Biochemist: The target is a Sushi domain-containing protein from Haemonchus placei, possibly just one domain of it, and the binder is a nanobody.

Target sequence: MGKCSDGREEALPGVCMPLTPPTNGLITYIQAGRQENFEIGTTALLYCMASHAVTGQATVVCSKDGWQPSSGLGTCDPTERQN

Starting nanobody: QVQLQESGGGLVQAGGSLRLSCAASGGTSSIILMAWFRQAPGKAREFAAGIVVDNGRTDYEDSVKGRFTISRDNAKNTMYLQMNSLKPEDTAVYYCAADTSPVGGSVSDPNIYNYWGKGTQVTVSS

What is the site like?

Structural biologist: It is mostly strands, with target Y47 central, flanked by hydrophobic L26, I30 and L45 and loop residues M49 and A50. The nanobody's CDR3 pairs with the backbone of target L46 and C48. Numbering runs sequentially along each chain. All structures and outcomes here are computed predictions, not measurements.

Biochemist: Each round alters the baseline, the best nanobody so far. What about G to W at position 104 with S to L at position 106?

Structural biologist: The pair is expected to hurt badly. In CDR3, G104 lies close to the target and S106 hydrogen-bonds to target H52's backbone. Bulky replacements may not fit, but the variant cannot be placed reliably, so that is uncertain.

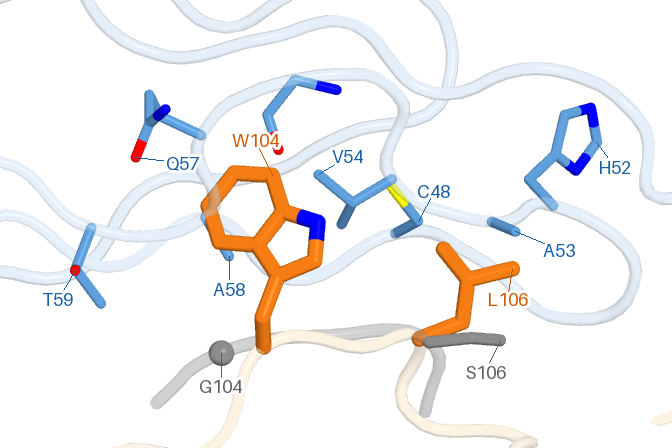
Replacements W104 and L106 overlaid on the earlier pose near target H52 and A58, with old side chains gray, new ones orange and target residues blue. These views use one predicted model apiece and draw its polar contacts as dashes; the text counts only contacts that most of the models share.

Biochemist: D to W at position 99, with V to L at position 107?

Structural biologist: These are expected to hurt. D99 hydrogen-bonds to target Y47, while V107 rests against target Y47, M49 and A50. Without a trustworthy pose, the new contacts are unknown.

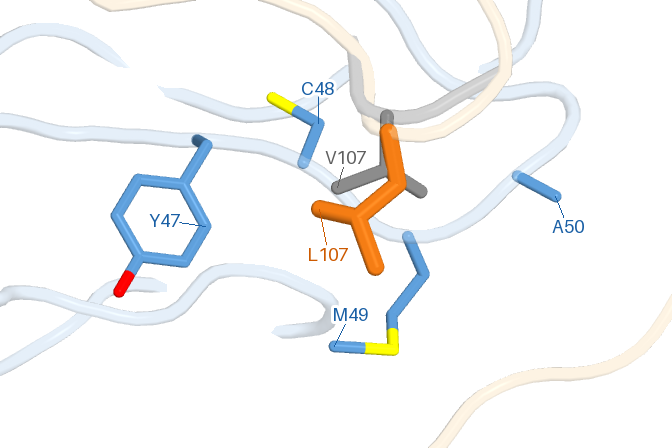
V to L at position 107, near target Y47 and M49.

Biochemist: D to R at position 54, in CDR2?

Structural biologist: No real change is expected, so the baseline stays. Aspartate grazes target T28; arginine hydrogen-bonds to target Y29's backbone without evident benefit.

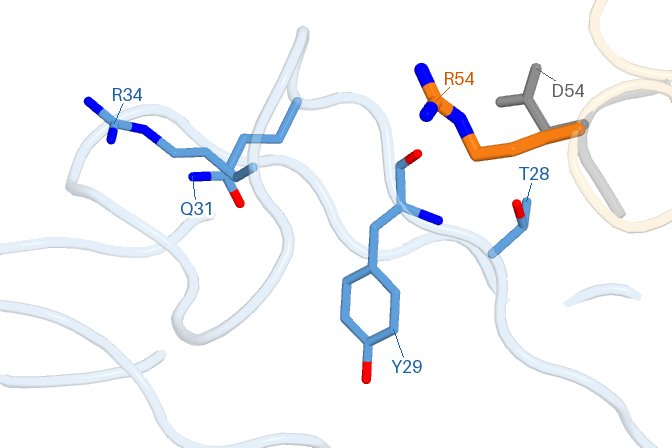
D to R at position 54, near target T28 and Y29.

Biochemist: I to L at position 32, in CDR1?

Structural biologist: That is expected to help, and it joins the baseline. Isoleucine contacts target I30, L45 and Y47; leucine keeps I30 and Y47, and binder P102 also loses target L45. Contacts don't explain the gain, though leucine's branching may fit more comfortably.

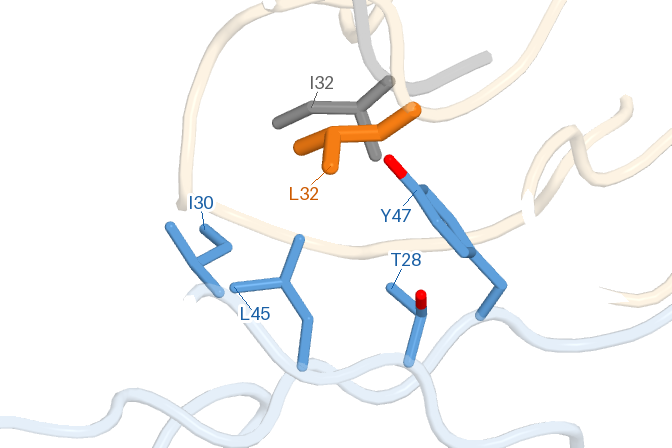
I to L at position 32, near target I30, L45 and Y47.

Biochemist: V to L at position 52, with R to L at position 57?

Structural biologist: Together they are expected to help, and both carry forward. These CDR2 positions still meet target L26, and the longer L52 also reaches target Y47. Leucines plausibly suit this nonpolar patch, but neither earns separate credit.

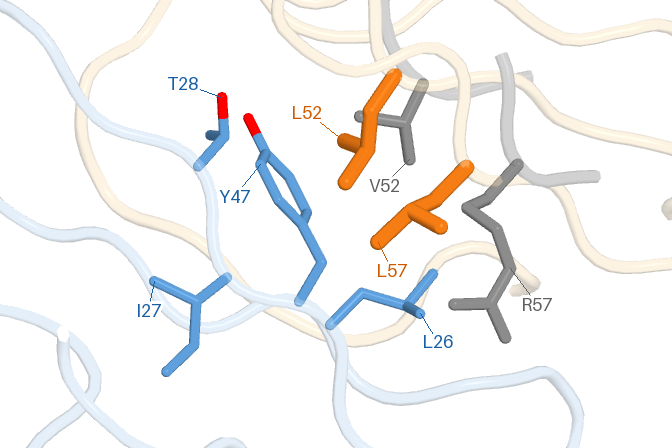
Leucine replacements at positions 52 and 57, near target L26 and Y47.

Biochemist: D to E at position 54, with L to V at position 57?

Structural biologist: This round is expected to hurt. E54 gains hydrogen bonds to target T28 and Y29, while V57 stays against target L26. Perhaps the shorter valine covers it less well, though the effects are inseparable.

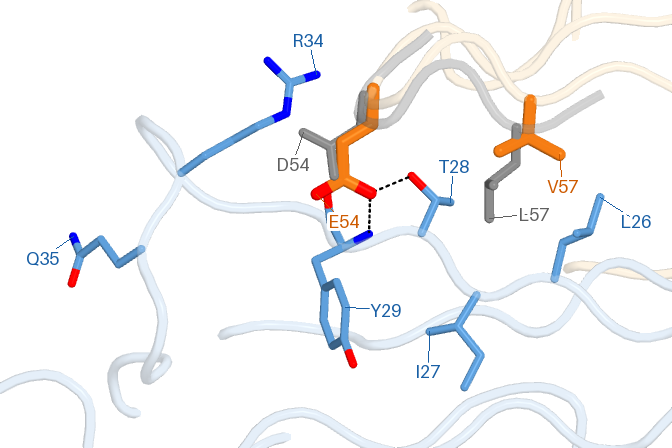
Replacements E54 and V57, near target L26, T28 and Y29.

Biochemist: N to L at position 55, with I to Q at position 112?

Structural biologist: Expect them to hurt. In CDR2, leucine cannot supply N55's hydrogen bond to target I27's backbone. In CDR3, polar Q112 only skims target Y47, where isoleucine packs, and binder D99 and V107 lose that tyrosine too.

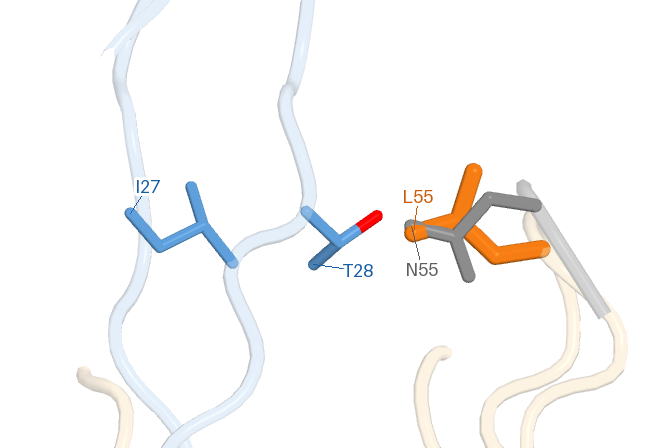
N to L at position 55, near target I27 and T28.

Biochemist: D to N at position 54, with G to L at position 104?

Structural biologist: The combination is expected to hurt. N54 bonds to target Y29's backbone and L104 gains packing against target L45, Y47 and A58, but binder G105 loses its backbone bond to target L46. Added bulk may disturb the pairing.

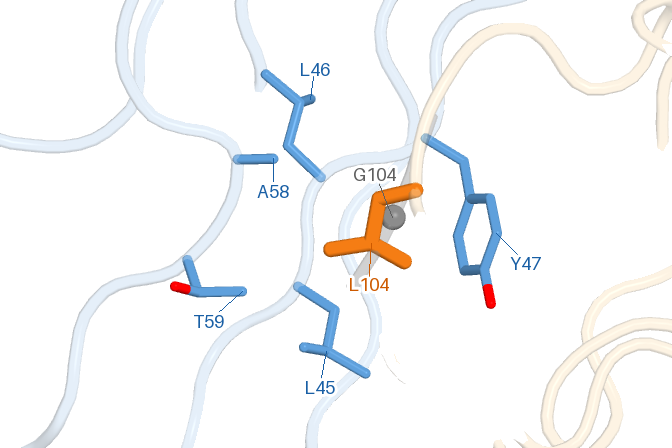
G to L at position 104, near target L45, Y47 and A58.

Biochemist: L to V at position 33, with V to P at position 103?

Structural biologist: They are expected to hurt greatly. CDR1's V33 still meets target Y47, and CDR3's position 103 remains peripheral. However, binder L52, N55 and V107 lose contacts with target Y47, I27 and C48 respectively, suggesting the loops shift.

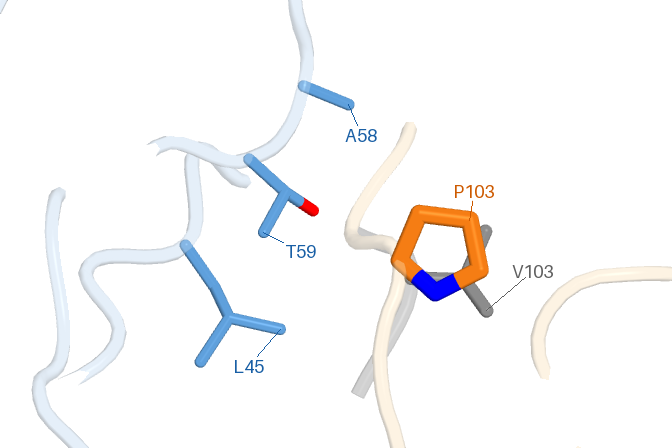
V to P at position 103, near target L45, A58 and T59.

Biochemist: D to Y at position 59, with V to L at position 103?

Structural biologist: This is expected to hurt severely. CDR2's Y59 reaches target L26 and Y47 but gives up aspartate's hydrogen bond to target A50's backbone, while L103 stays marginal. More contact need not mean a better fit.

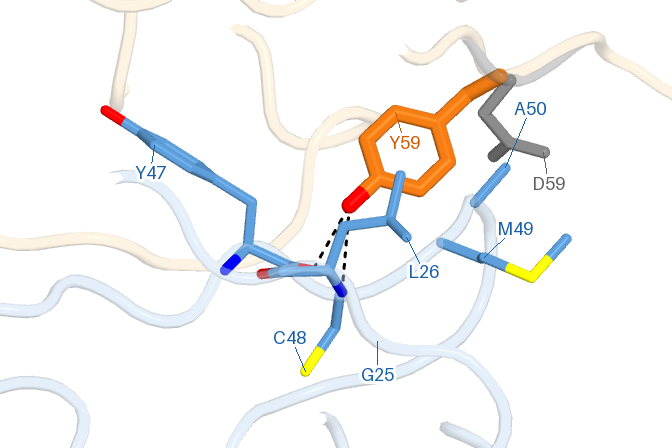
D to Y at position 59, near target L26, Y47 and A50.

Biochemist: N to R at position 55?

Structural biologist: On its own, it is expected to hurt. Arginine merely brushes target Y29 and loses the bond to target I27's backbone. Leucine loses it too, so the short amide probably matters.

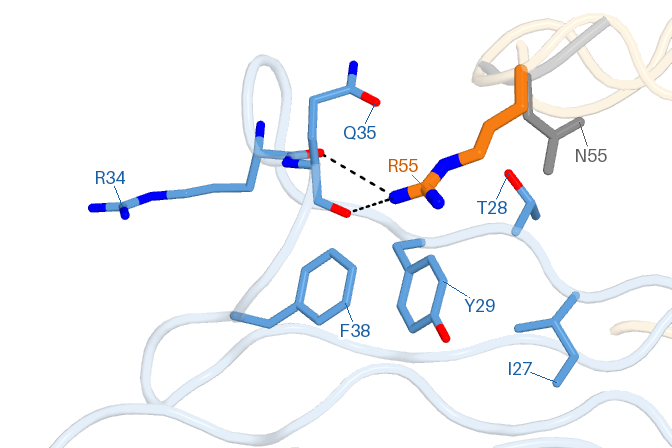
N to R at position 55, near target I27 and Y29.

Biochemist: L to P at position 33, with D to R at position 99?

Structural biologist: Expect this to hurt a lot. P33 keeps contact with target Y47, but R99 forfeits aspartate's hydrogen bond to it and finds no stable partner. Binder V107 also loses packing against target C48 and A50.

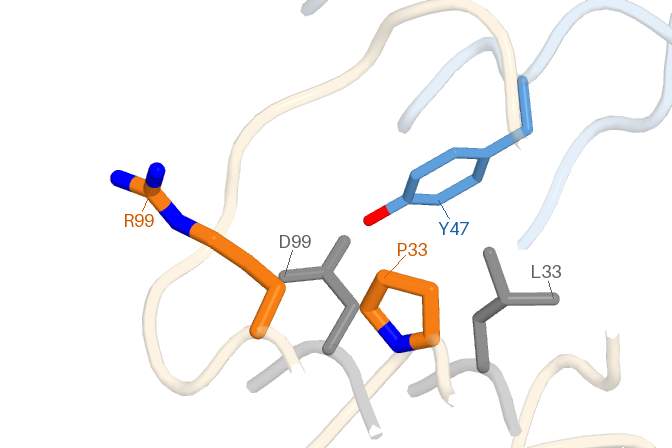
Replacements P33 and R99, near target Y47.

Biochemist: D to N at position 59, with G to D at position 105?

Structural biologist: These are expected to hurt substantially. Both positions keep their contacts, and D105 adds a bond to target V54's backbone, though binder V107 loses target A50. Burying a charge beside the paired backbones may be costly.

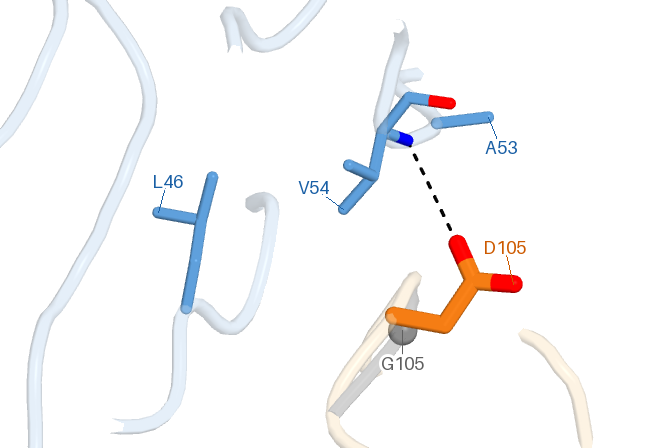
G to D at position 105, near target L46 and V54.

Biochemist: L to Y at position 57, with G to V at position 105?

Structural biologist: That too is expected to hurt badly. Y57 still lies against target L26, but V105 keeps only the backbone bond to target C48, losing L46. Branched valine probably fits poorly where glycine sits.

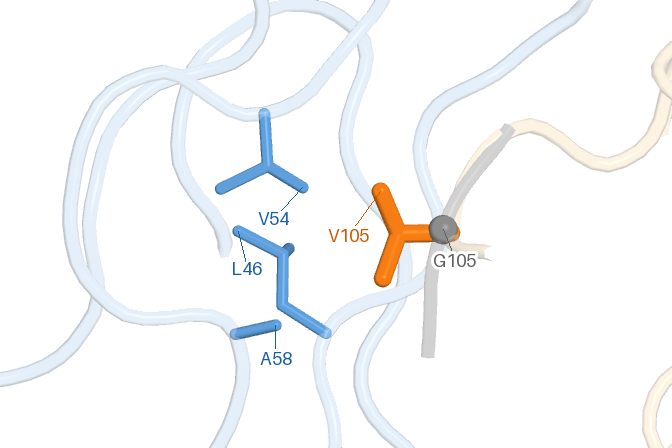
G to V at position 105, near target L46, V54 and A58.

Biochemist: D to Q at position 59, with P to A at position 102?

Structural biologist: The pair is expected to hurt sharply. Q59 retains target M49 but drops the bond to A50. In CDR3, A102 gives up proline's packing against target I30 and may loosen the loop.

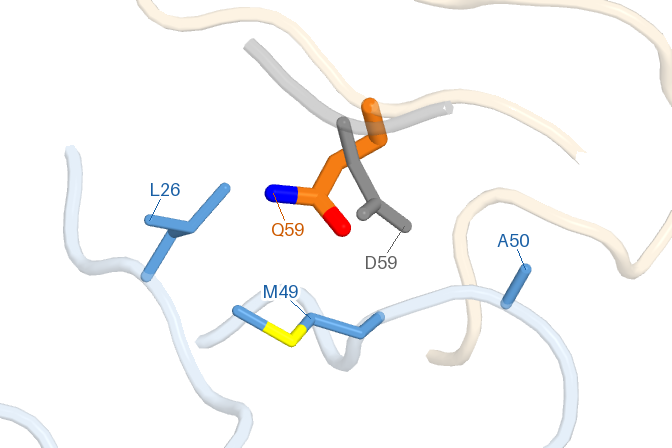
D to Q at position 59, near target M49 and A50.

Biochemist: D to L at position 54?

Structural biologist: It is expected to make little difference, and isn't kept. Either side chain only grazes target T28 and Y29, suggesting a tolerant position.

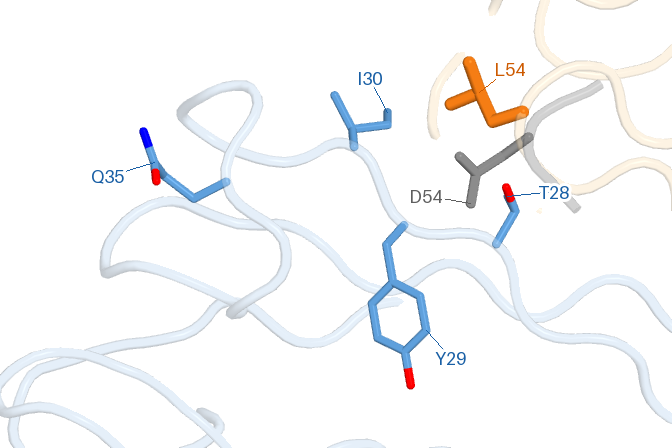
D to L at position 54, near target T28 and Y29.

Biochemist: D to R at position 54, with I to L at position 112?

Structural biologist: This round is expected to help, and becomes the baseline. R54 now lies against target I30, L112 keeps target Y47, and binder L32 and P102 regain target L45. Arginine alone is neutral on the starting design, but the baseline has changed since, so credit cannot be assigned.

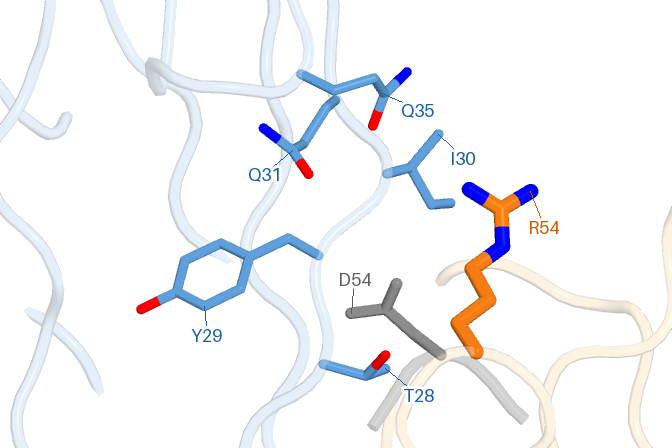
D to R at position 54, near target Y29 and I30.

Biochemist: V to T at position 103?

Structural biologist: The expected effect is neutral, so valine stays. These similarly shaped residues hardly reach target L45, A58 and T59, so the hydroxyl probably matters little.

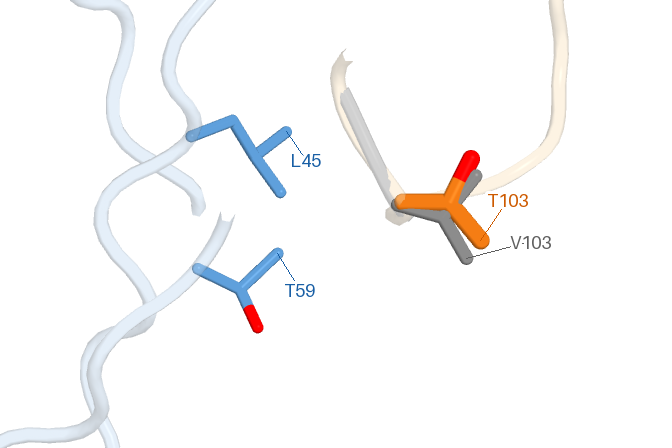
V to T at position 103, near target L45 and T59.

Biochemist: S to W at position 101, with V to Y at position 107?

Structural biologist: They are expected to hurt heavily. Like serine, CDR3's W101 only skims target Y47. Y107 keeps its backbone bond and reaches target L26, but abandons valine's packing against target C48, M49 and A50, perhaps because the ring is too large.

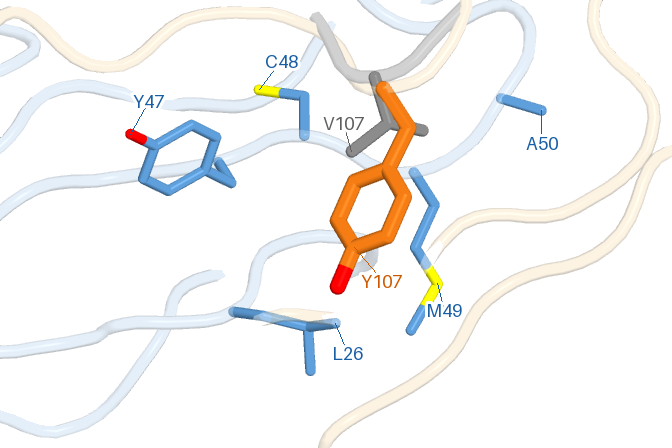
V to Y at position 107, near target L26, Y47 and M49.

Biochemist: Which design is best overall?

Structural biologist: The one carrying L32, L52, R54, L57 and L112. It is predicted to bind far better than the start, with a confidently modelled interface.

Its sequence: QVQLQESGGGLVQAGGSLRLSCAASGGTSSILLMAWFRQAPGKAREFAAGILVRNGLTDYEDSVKGRFTISRDNAKNTMYLQMNSLKPEDTAVYYCAADTSPVGGSVSDPNLYNYWGKGTQVTVSS

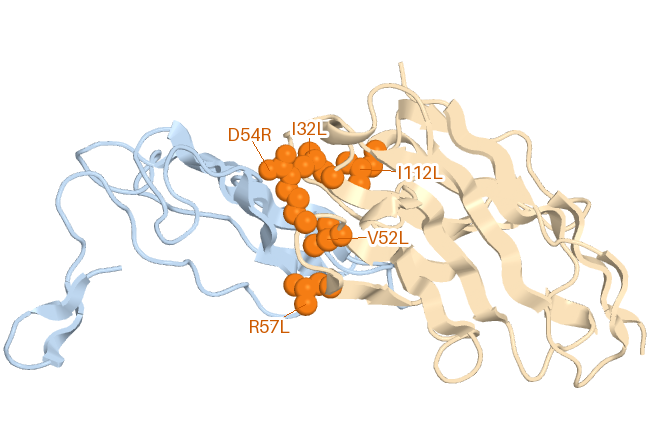
The final complex, with the target pale blue, the binder pale orange and side chains that differ from the start as orange spheres.

Biochemist: What does this target want from a binder?

Structural biologist: The predictions favor medium-sized aliphatic side chains on its hydrophobic face: binder L32 against target I30 and L45, binder L52 and L57 against target L26, and binder L33 and L112 against target Y47. They favor glycines at 104 and 105 and valine at 107, preserving CDR3's backbone pairing with target L46 and C48. Short polar residues supply hydrogen bonds, from binder N55, D59 and D99 to target I27, A50 and Y47 respectively.

Binder position 54 tolerates variety, and 103 accepts threonine. The predictions disfavor bulk or charge along the paired stretch of CDR3, new prolines, and trading away those hydrogen bonds, although most of that evidence comes from paired replacements.